A surface that mixes oily side chains with charges of both signs poses a difficult problem for an antibody, which must cover the nonpolar groups without burying a charge that has no partner. The site studied here, formed by helices, strands and loops of large ribosomal subunit protein uL23, was such a surface. All structures and effects were computed by structure prediction, and nothing was measured in a laboratory.

Target sequence: MRIMDARDVVLAPLITEKSMANTMGQQYTFRVASAATKTQIRHAVEDIFKVNVTKVNTTNVKGKMKSFSRRRARPTSGKQSDWKKAIVTLKDGQKIELGGVNFFEQ

Starting antibody Fv: VH: QVQLQQSGAELSKPGASVKMSCKASGYTFADHPMHWIKQRPGQGLEWIGYISLLYDSIEYNQNFKDKATLTADKSSSTAYMELSSLTSEDSAVYYCARGLTDFDYWGQGTTLTVSS VL: DIQLTQSPSSLAVSAGDNVTMSCKSSQSLPENPFGLLYFAWYQQKPGQSPKLLIYWVSKRESGVPDRFTGSGSGTDFTLTISRVQVEDLAIYYCHQSYYGDTFGGGTKLEIK

Predicted complex (target, then binder):
Amino acid sequence: MRIMDARDVVLAPLITEKSMANTMGQQYTFRVASAATKTQIRHAVEDIFKVNVTKVNTTNVKGKMKSFSRRRARPTSGKQSDWKKAIVTLKDGQKIELGGVNFFEQ
Amino acid sequence: QVQLQQSGAELSKPGASVKMSCKASGYTFADHPMHWIKQRPGQGLEWIGYISLLYDSIEYNQNFKDKATLTADKSSSTAYMELSSLTSEDSAVYYCARGLTDFDYWGQGTTLTVSS
Amino acid sequence: DIQLTQSPSSLAVSAGDNVTMSCKSSQSLPENPFGLLYFAWYQQKPGQSPKLLIYWVSKRESGVPDRFTGSGSGTDFTLTISRVQVEDLAIYYCHQSYYGDTFGGGTKLEIK
């Protein structure tokens, strides 16, 4: 029984001042599926971007609970899904250039 | 060096089943998805599906969900495809190919002939 | 359902000519959040399995001569072969892998 599509492991780049600075050290930050393992993340990044990954670090990020509407409140229980942040380190001399722009946002 | 070695040609009768294989070498088999592609003469290439041990996932083209069954054996580094209820429309060359978003290595193909 | 329609279905040229072939998608193909468009070209020489030529619309696979050029966006994609060589005799297939996996019907290139 399949739980996760192989093409849905690496979801989006994460763009912050820190993550942009980290690219100078060949480190790239991604939002990844919360169930993804470091091995799955490494191979997905290698396959998608045609690079060699030497290290993967992950951090789980908890989803946030939404507030109820004040006056005509209905019980609205929406929680953003938990997600995972991955920092991948590339082999020396390799880079990920996204769509011809140095960006972590589009 | 990456190599995908497919099983030999098959001659089958309508209504039968056939199971063909794709043996991988030169890389860690379980870490990369394996795809299967059909090529009929004059019909081009048609994607059948993929299996991935790393991602614990199998996906099929809608047109092949009742036709093809994909399996894999980590210990022998071999992917398998079984085709059931054969008809003349199943006569084709079948390729295995490695990749996630594009296919960088292909097997040599297995020719299946289904004759009445 | 994504359909890829290649044209022409076949063509014959002389060695040294420049060749352009087209692949049209039934829907606009998007870039993913990384700015990548999963569109590729494959070459299949007689009696051989397909070989990856170009991925991400325009990036040549390792070992592919620079006379092969891919371009396009949205629904319209092209493969150009400059100064065609005899060994370029093949069928060329386009492929997209964003909405499932779809191949074009192929363009057969012959050398006069």
């Amino acid at each position: 029984m399949r739980i996760m599509d192989a093409r849905d492991v690496v979801l989006a780049p994460l763009i912050t001042e820190k993550s942009m600075a980290n690219t100078m050290g060949q480190q790239y930050t991604f939002r990844v599926a919360s169930a993804a393992t470091k091995t799955q993340i490494r191979h997905a990044v290698e396959d998608i971007f045609k690079v060699n990954v030497t290290k993967v670090n992950t951090t789980n990020v908890k989803g946030k609970m939404k507030s109820f509407s004040r006056r005509r409140a209905r019980p609205t229980s929406g929680k953003q899904s938990d997600w995972k942040k991955a920092i991948v380190t590339l082999k020396d001399g390799q880079k990920i250039e996204l769509g011809g722009v140095n960006f972590f946002e589009q | 060096q990456v190599q995908l070695q497919q099983s030999g040609a098959e001659l089958s009768k309508p209504g039968a089943s056939v199971k063909m294989s794709c043996k991988a070498s030169g890389y860690t088999f379980a870490d990369h998805p394996m795809h299967w592609i059909k090529q009929r003469p004059g019909q081009g290439l048609e994607w059948i599906g993929y299996i991935s041990l790393l991602y614990d996932s199998i996906e099929y083209n809608q047109n092949f969900k009742d036709k093809a069954t994909l399996t894999a054996d980590k210990s022998s580094s071999t992917a398998y495809m079984e085709l059931s209820s054969l008809t003349s429309e199943d006569s084709a060359v079948y390729y295995c190919a490695r990749g996630l978003t594009d296919f960088d290595y292909w097997g040599q193909g297995t020719t299946l002939t289904v004759s009445s | 359902d994504i359909q890829l329609t290649q044209s022409p279905s076949s063509l014959a040229v002389s060695a040294g000519d420049n060749v352009t072939m087209s692949c049209k998608s039934s829907q606009s193909l998007p870039e993913n959040p990384f700015g990548l468009l999963y569109f590729a070209w494959y070459q299949q020489k007689p009696g051989q399995s397909p070989k990856l030529l170009i991925y991400w619309v325009s990036k040549r696979e390792s070992g592919v001569p620079d006379r092969f050029t891919g371009s396009g966006s949205g629904t319209d994609f092209t493969l150009t072969i400059s100064r065609v060589q005899v060994e370029d005799l093949a069928i060329y297939y386009c492929h997209q892998s964003y909405y499932g996996d779809t191949f074009g019907g192929g363009t057969k290139l012959e050398i006069k």

Numbering is sequential along each chain. Antibody residues are marked heavy or light, and all others belong to the target.

The first design combined heavy S57Y and heavy L100G, and predicted binding was greatly reduced. In CDR-H3, heavy L100 had rested against target A6, R7, D47 and I48, while heavy S57 in CDR-H2 only grazed M4 and A6. Glycine may have left a cavity, but the variant could not be placed reliably on the target.

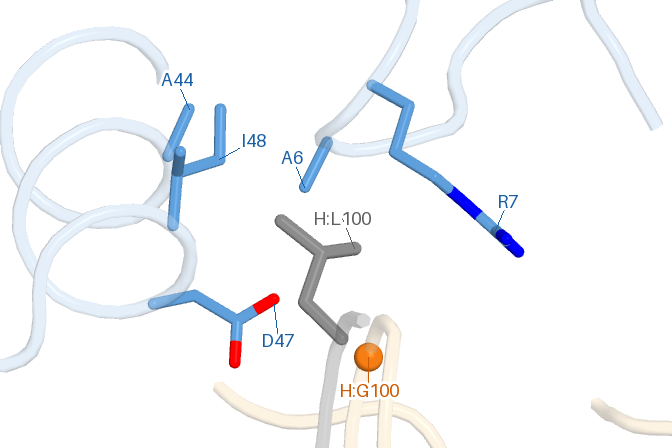
Heavy L100G is shown near A6, R7, D47 and I48, with the old side chain gray, the new residue orange and the target blue. Each close-up shows one of several predicted models, with close polar atoms joined by dashes; the text follows the consensus of the predictions, so the two can differ.

Heavy S57D, I58Q and E59Q, all in CDR-H2, were predicted to destabilize the complex severely. Heavy E59 had lain near the like-charged target D5, and heavy I58 had no lasting contact. Removing one acid while adding another nearby may merely have moved the repulsion, although no dependable structure emerged.

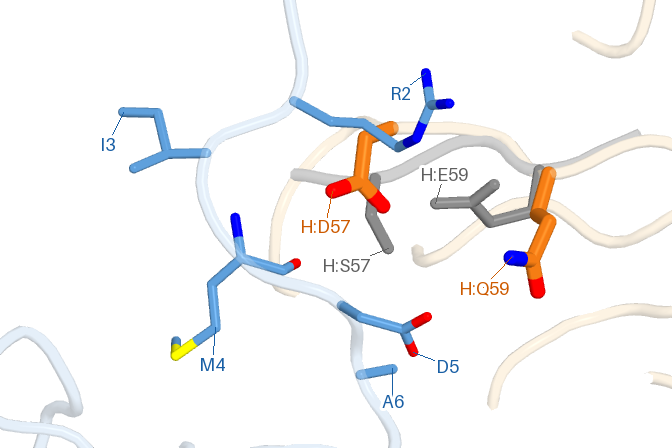
Heavy E59Q and S57D are overlaid on the earlier pose beside target R2 through A6.

With heavy S57D and light G35F, the modelled interaction became much weaker. Light G35 in CDR-L1 had brushed target G99. A phenyl ring might crowd that spot or reshape the loop, but the binding geometry was uncertain and neither mutation was tested alone.

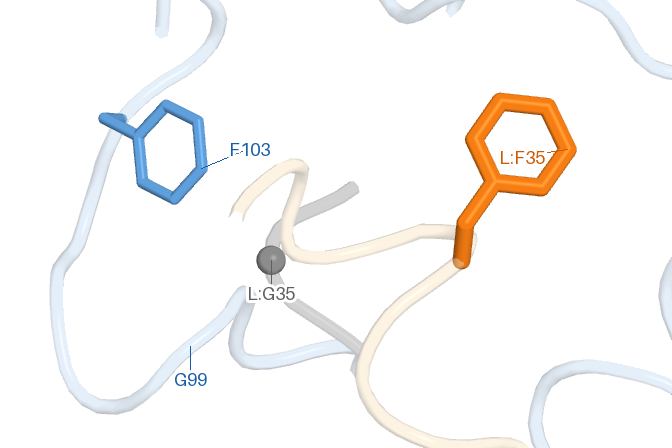
Light G35F is overlaid on the earlier pose near target G99 and F103.

Heavy H32Y, heavy D102T and light G35L together reduced predicted binding. The salt bridge from heavy D102 in CDR-H3 to target K50 became a hydrogen bond, plausibly a poorer match for a charged amine. The other two positions lost their faint contacts, and heavy Y50 let go of A6.

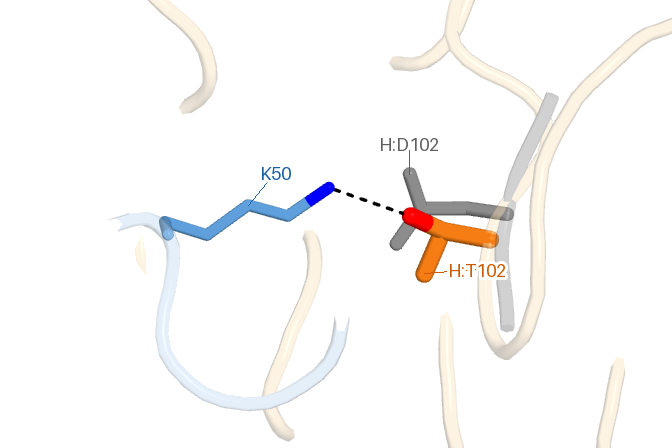
Heavy D102T is shown beside target K50.

Predicted binding was essentially unchanged by heavy I58V, light Y38W and light Y55L. The new CDR-L1 tryptophan leaned on target R7, while leucine gave up most of the contact that framework residue light Y55 had made with K50. Heavy V58 scarcely reached M4. Gains and losses may have cancelled, and the starting antibody remained the parent sequence.

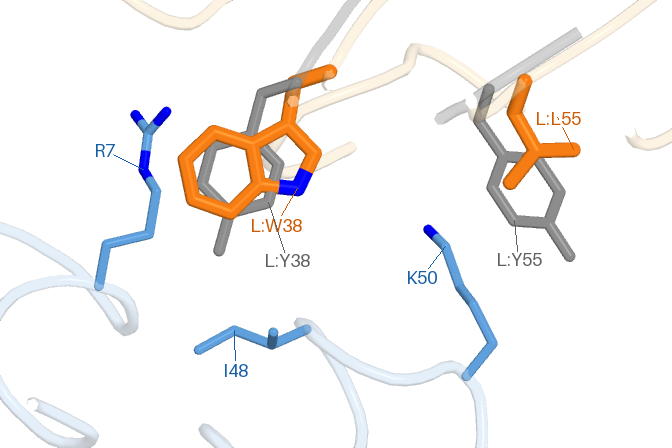
Light Y55L and Y38W are shown with target R7, I48 and K50.

A design carrying heavy L54N, heavy E59W and light Y38M had a far weaker modelled interaction. Heavy L54 in CDR-H2 had covered T39, Q40 and H43 on a target helix. Polar asparagine may cover them less well, though without a reliable structure the three effects could not be separated.

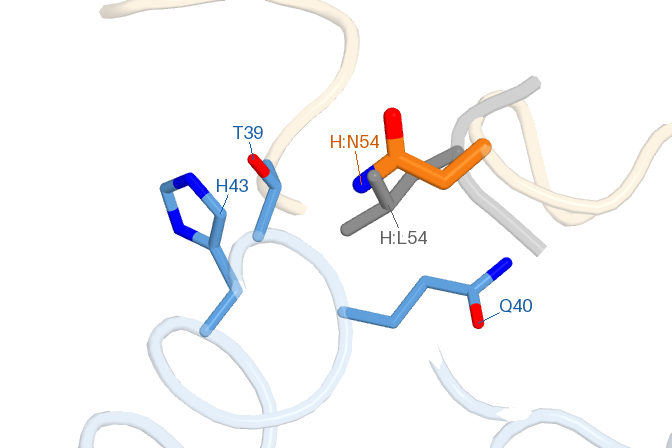
Heavy L54N is overlaid on the earlier pose at target T39, Q40 and H43.

Light E31P and light F34L, both in CDR-L1, were predicted to stabilize the complex. Leucine kept the nonpolar contacts with target V10, A12, F30 and F49 but lost L11 and P13. Light position 31 made no persistent contact before or after, so any effect of proline was probably on loop shape. Elsewhere, heavy H32 gained a hydrogen bond to D47 and heavy L100 reached A44, while heavy Y50 lost its hydrogen bonds to D5 and A6. This design became the parent sequence.

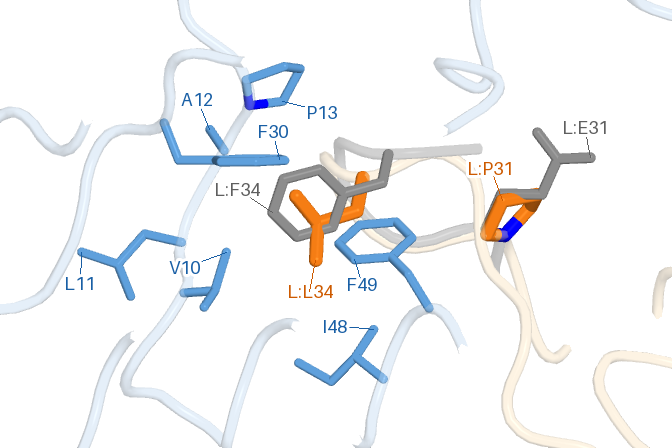
Light F34L and E31P are shown with target V10 through P13, F30 and F49.

Combining heavy D104A with the reversion light L34F sharply reduced predicted binding. Phenylalanine recovered target L11 and P13, but the antibody shifted and heavy L100 lost A44. Heavy D104 in CDR-H3 had no regular contact with the target, so the contacts did not readily explain so large a drop.

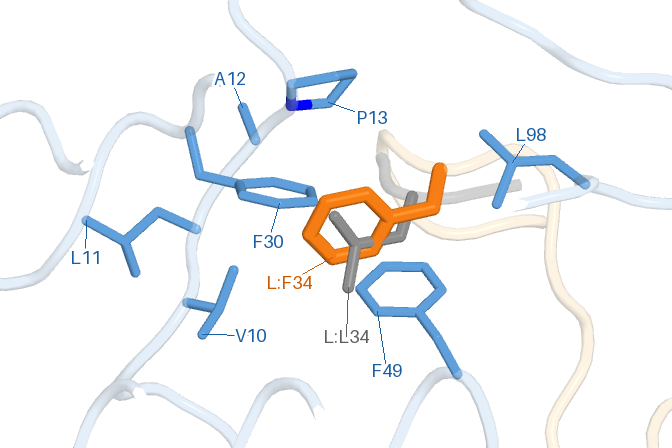
Light L34F is shown among target V10 through P13, F30, F49 and L98.

Heavy L54G, heavy Y55R and light Y38R were predicted to destabilize the complex greatly. Heavy Y55 in CDR-H2 had nestled against target A6, V9 and Q40 and hydrogen-bonded to the backbone of Q40 and A44. Putting a charge there while removing the adjacent leucine probably disrupted this fit, and no trustworthy arrangement was found.

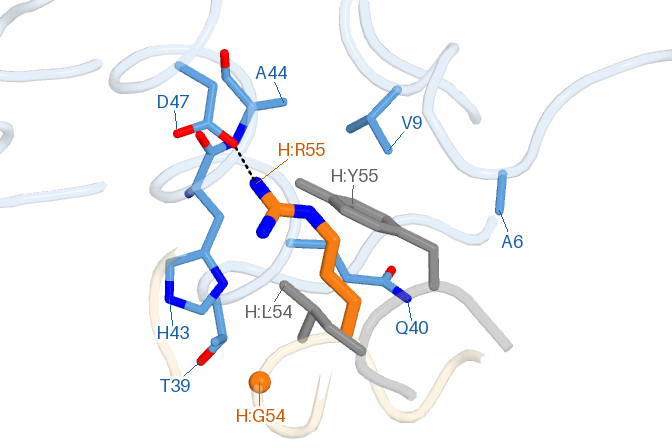
Heavy Y55R and L54G are shown with target A6, V9, Q40, H43 and A44.

When heavy L54N was paired with light Y55D, the modelled interaction got much weaker. Asparagine kept target H43 but lost T39 and Q40. Aspartate hardly reached K50, so an existing aromatic contact was surrendered with no salt bridge in return. Light L34 also slipped off F49.

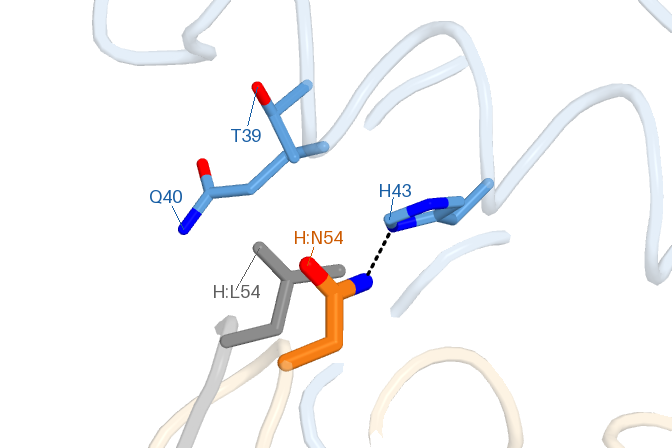
Heavy L54N is shown against target T39, Q40 and H43.

Heavy L54I with light K59L lowered predicted binding. Isoleucine preserved leucine's contacts with target T39, Q40 and H43, and light L59 in CDR-L2 just skimmed G99. Heavy L100 lost A44 while light L34 gained L11, small changes that offered no clear explanation.

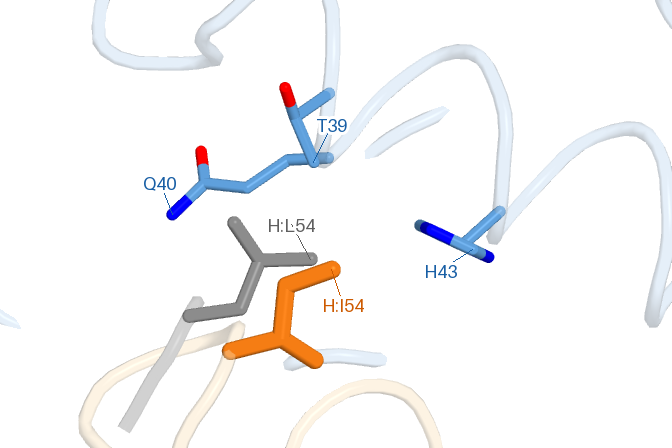
Heavy L54I is shown against target T39, Q40 and H43.

Predicted binding fell steeply with heavy H35Q, heavy L100H and light K59L. Heavy H100 lay against target D5, A6 and D47, having lost leucine's contacts with R7, A44 and I48. A flat, polar ring may fit poorly between these helices. Neither of the other new residues engaged the target consistently.

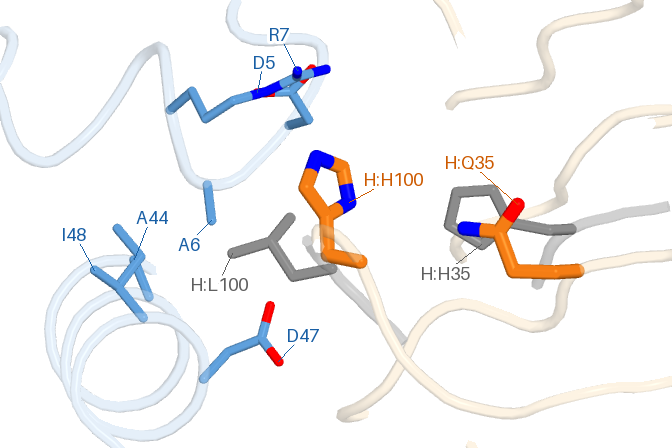
Heavy L100H and H35Q are shown with target D5, A6, R7, D47 and I48.

Heavy D31E, Y55S and D102Y made the modelled interaction far weaker. No binding mode could be assigned with confidence. The mutations lengthened the CDR-H1 side chain that had bonded to target H43, removed the ring beside A6 and V9, and took away the charge paired with K50, any of which could have mattered.

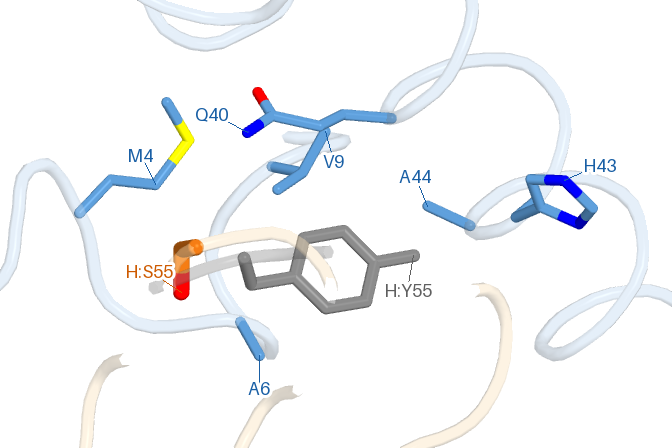
Heavy Y55S is overlaid on the earlier pose near target A6, V9, Q40 and A44.

Heavy D31L and heavy Y55F were predicted to be strongly destabilizing, and left the antibody's placement unresolved. Phenylalanine keeps tyrosine's ring but lacks the hydroxyl, suggesting a role for the hydrogen bonds to the target backbone at Q40 and A44. However, heavy L31 also could not replace aspartate's hydrogen bond to H43.

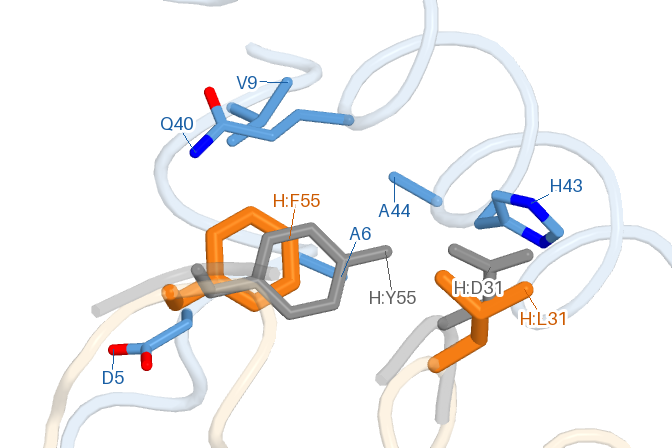
Heavy Y55F and D31L are shown with target A6, V9, Q40, H43 and A44.

With heavy S57R and heavy L100E, predicted binding was greatly reduced. Glutamate sat near the acidic target D5 and D47, and leucine's contacts with A44 and I48 were gone. Arginine lay close to R2, which serine had touched. Both mutations thus brought like charges together, a likely source of the penalty.

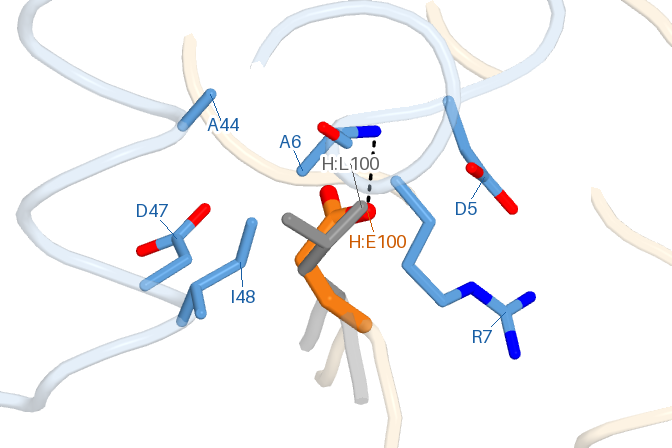
Heavy L100E is shown among target D5, A6, R7, D47 and I48.

The pair heavy Y55V and light D101Q gave a much weaker modelled interaction, with no credible docked structure. Valine lacks tyrosine's reach and hydroxyl, and neutral glutamine cannot form the salt bridge that light D101 in CDR-L3 had made with target R7. Either loss could have contributed.

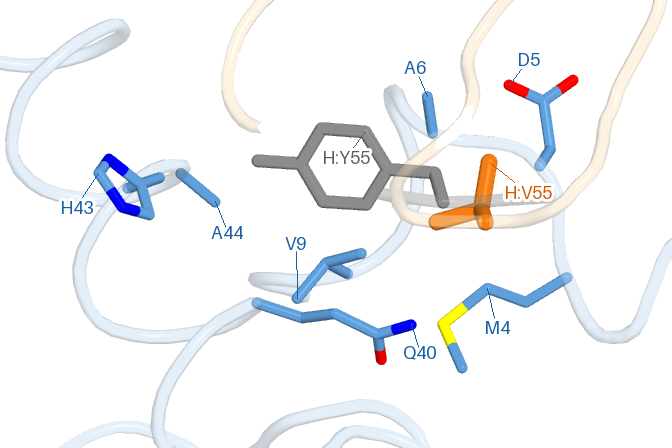
Heavy Y55V is overlaid on the earlier pose near target A6, V9, Q40 and A44.

Heavy D31Y, light L34F and light L36I together improved predicted binding. Heavy Y31 traded a hydrogen bond to target H43 for broader contact across T39 and H43. Light F34 added L11, P13, L98 and a main-chain hydrogen bond with G99, while light I36 stayed on F49. Heavy Y55 gained I3 and D5 but lost its bond to A44. Wider coverage may explain the gain, although light L34F had also appeared in a much poorer design, so its companions evidently mattered. This became the new parent sequence.

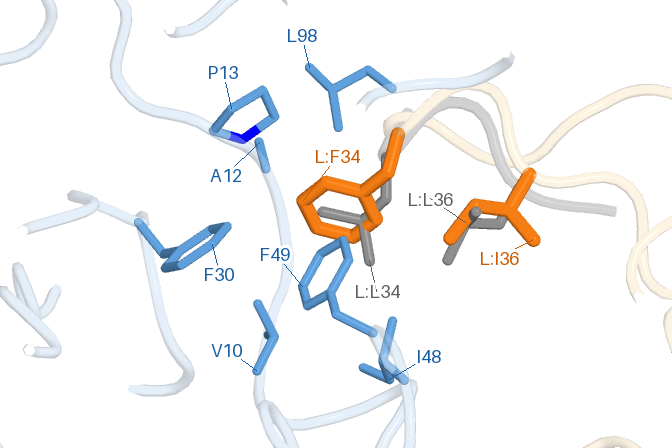
Light L34F and L36I are shown with target V10, A12, P13, F30, F49 and L98.

Heavy S57R, light W56R and light S97R were predicted to destabilize the complex severely. Light W56 in CDR-L2 had lain across target F49 and K50; arginine found backbone hydrogen bonds at D47 and I48 but put a positive charge beside K50. Light R97 did the same beside R7, and heavy R57 lost serine's hydrogen bond to M4. Repulsion and lost packing probably outweighed the new bonds, and the parent sequence was kept.

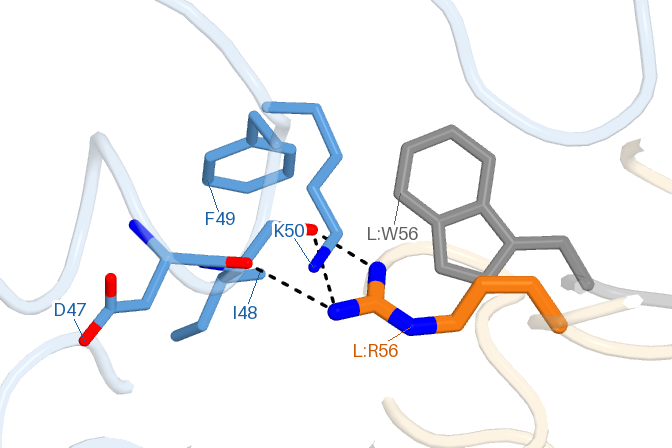
Light W56R is shown with target D47, I48, F49 and K50.

The best design overall carried heavy D31Y, light E31P and light L36I, with light F34 restored. Its predicted binding was far better than that of the starting antibody, although confidence in the modelled interface was only moderate.

Final sequence: VH: QVQLQQSGAELSKPGASVKMSCKASGYTFAYHPMHWIKQRPGQGLEWIGYISLLYDSIEYNQNFKDKATLTADKSSSTAYMELSSLTSEDSAVYYCARGLTDFDYWGQGTTLTVSS VL: DIQLTQSPSSLAVSAGDNVTMSCKSSQSLPPNPFGILYFAWYQQKPGQSPKLLIYWVSKRESGVPDRFTGSGSGTDFTLTISRVQVEDLAIYYCHQSYYGDTFGGGTKLEIK

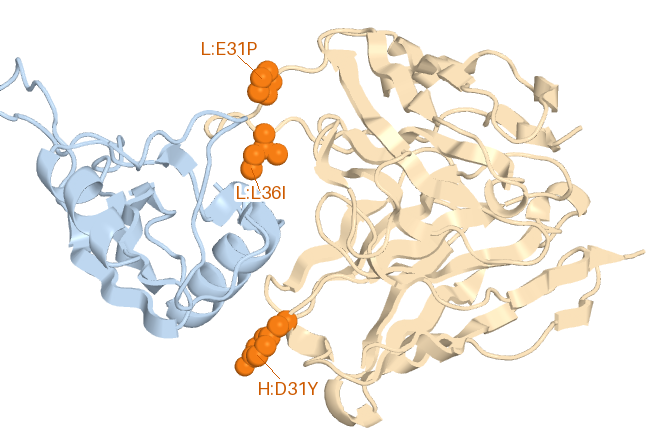
The final complex is shown with the target pale blue, the antibody pale orange and side chains that differ from the start as orange spheres.

The predictions favored nonpolar and aromatic side chains at the heart of this site: heavy L100 against target A6 and I48, heavy L54 on Q40 and H43, and heavy Y55 providing both a ring and a hydrogen bond. The patch around V10, A12, F30 and F49 accepted phenylalanine or leucine at light position 34, supported by an aliphatic residue at light position 36. At the edges, the best model placed heavy Y31 over T39 and H43, kept the small heavy S57 beside M4, and surrounded K50 with heavy D102, light Y55 and light W56.

The predictions disfavored designs that shrank or charged the central heavy-chain residues, made the central leucines polar, removed the acid facing K50, or set like charges beside R2, D5, R7, D47 or K50. Because the mutations always came in groups, each of these preferences remained an inference.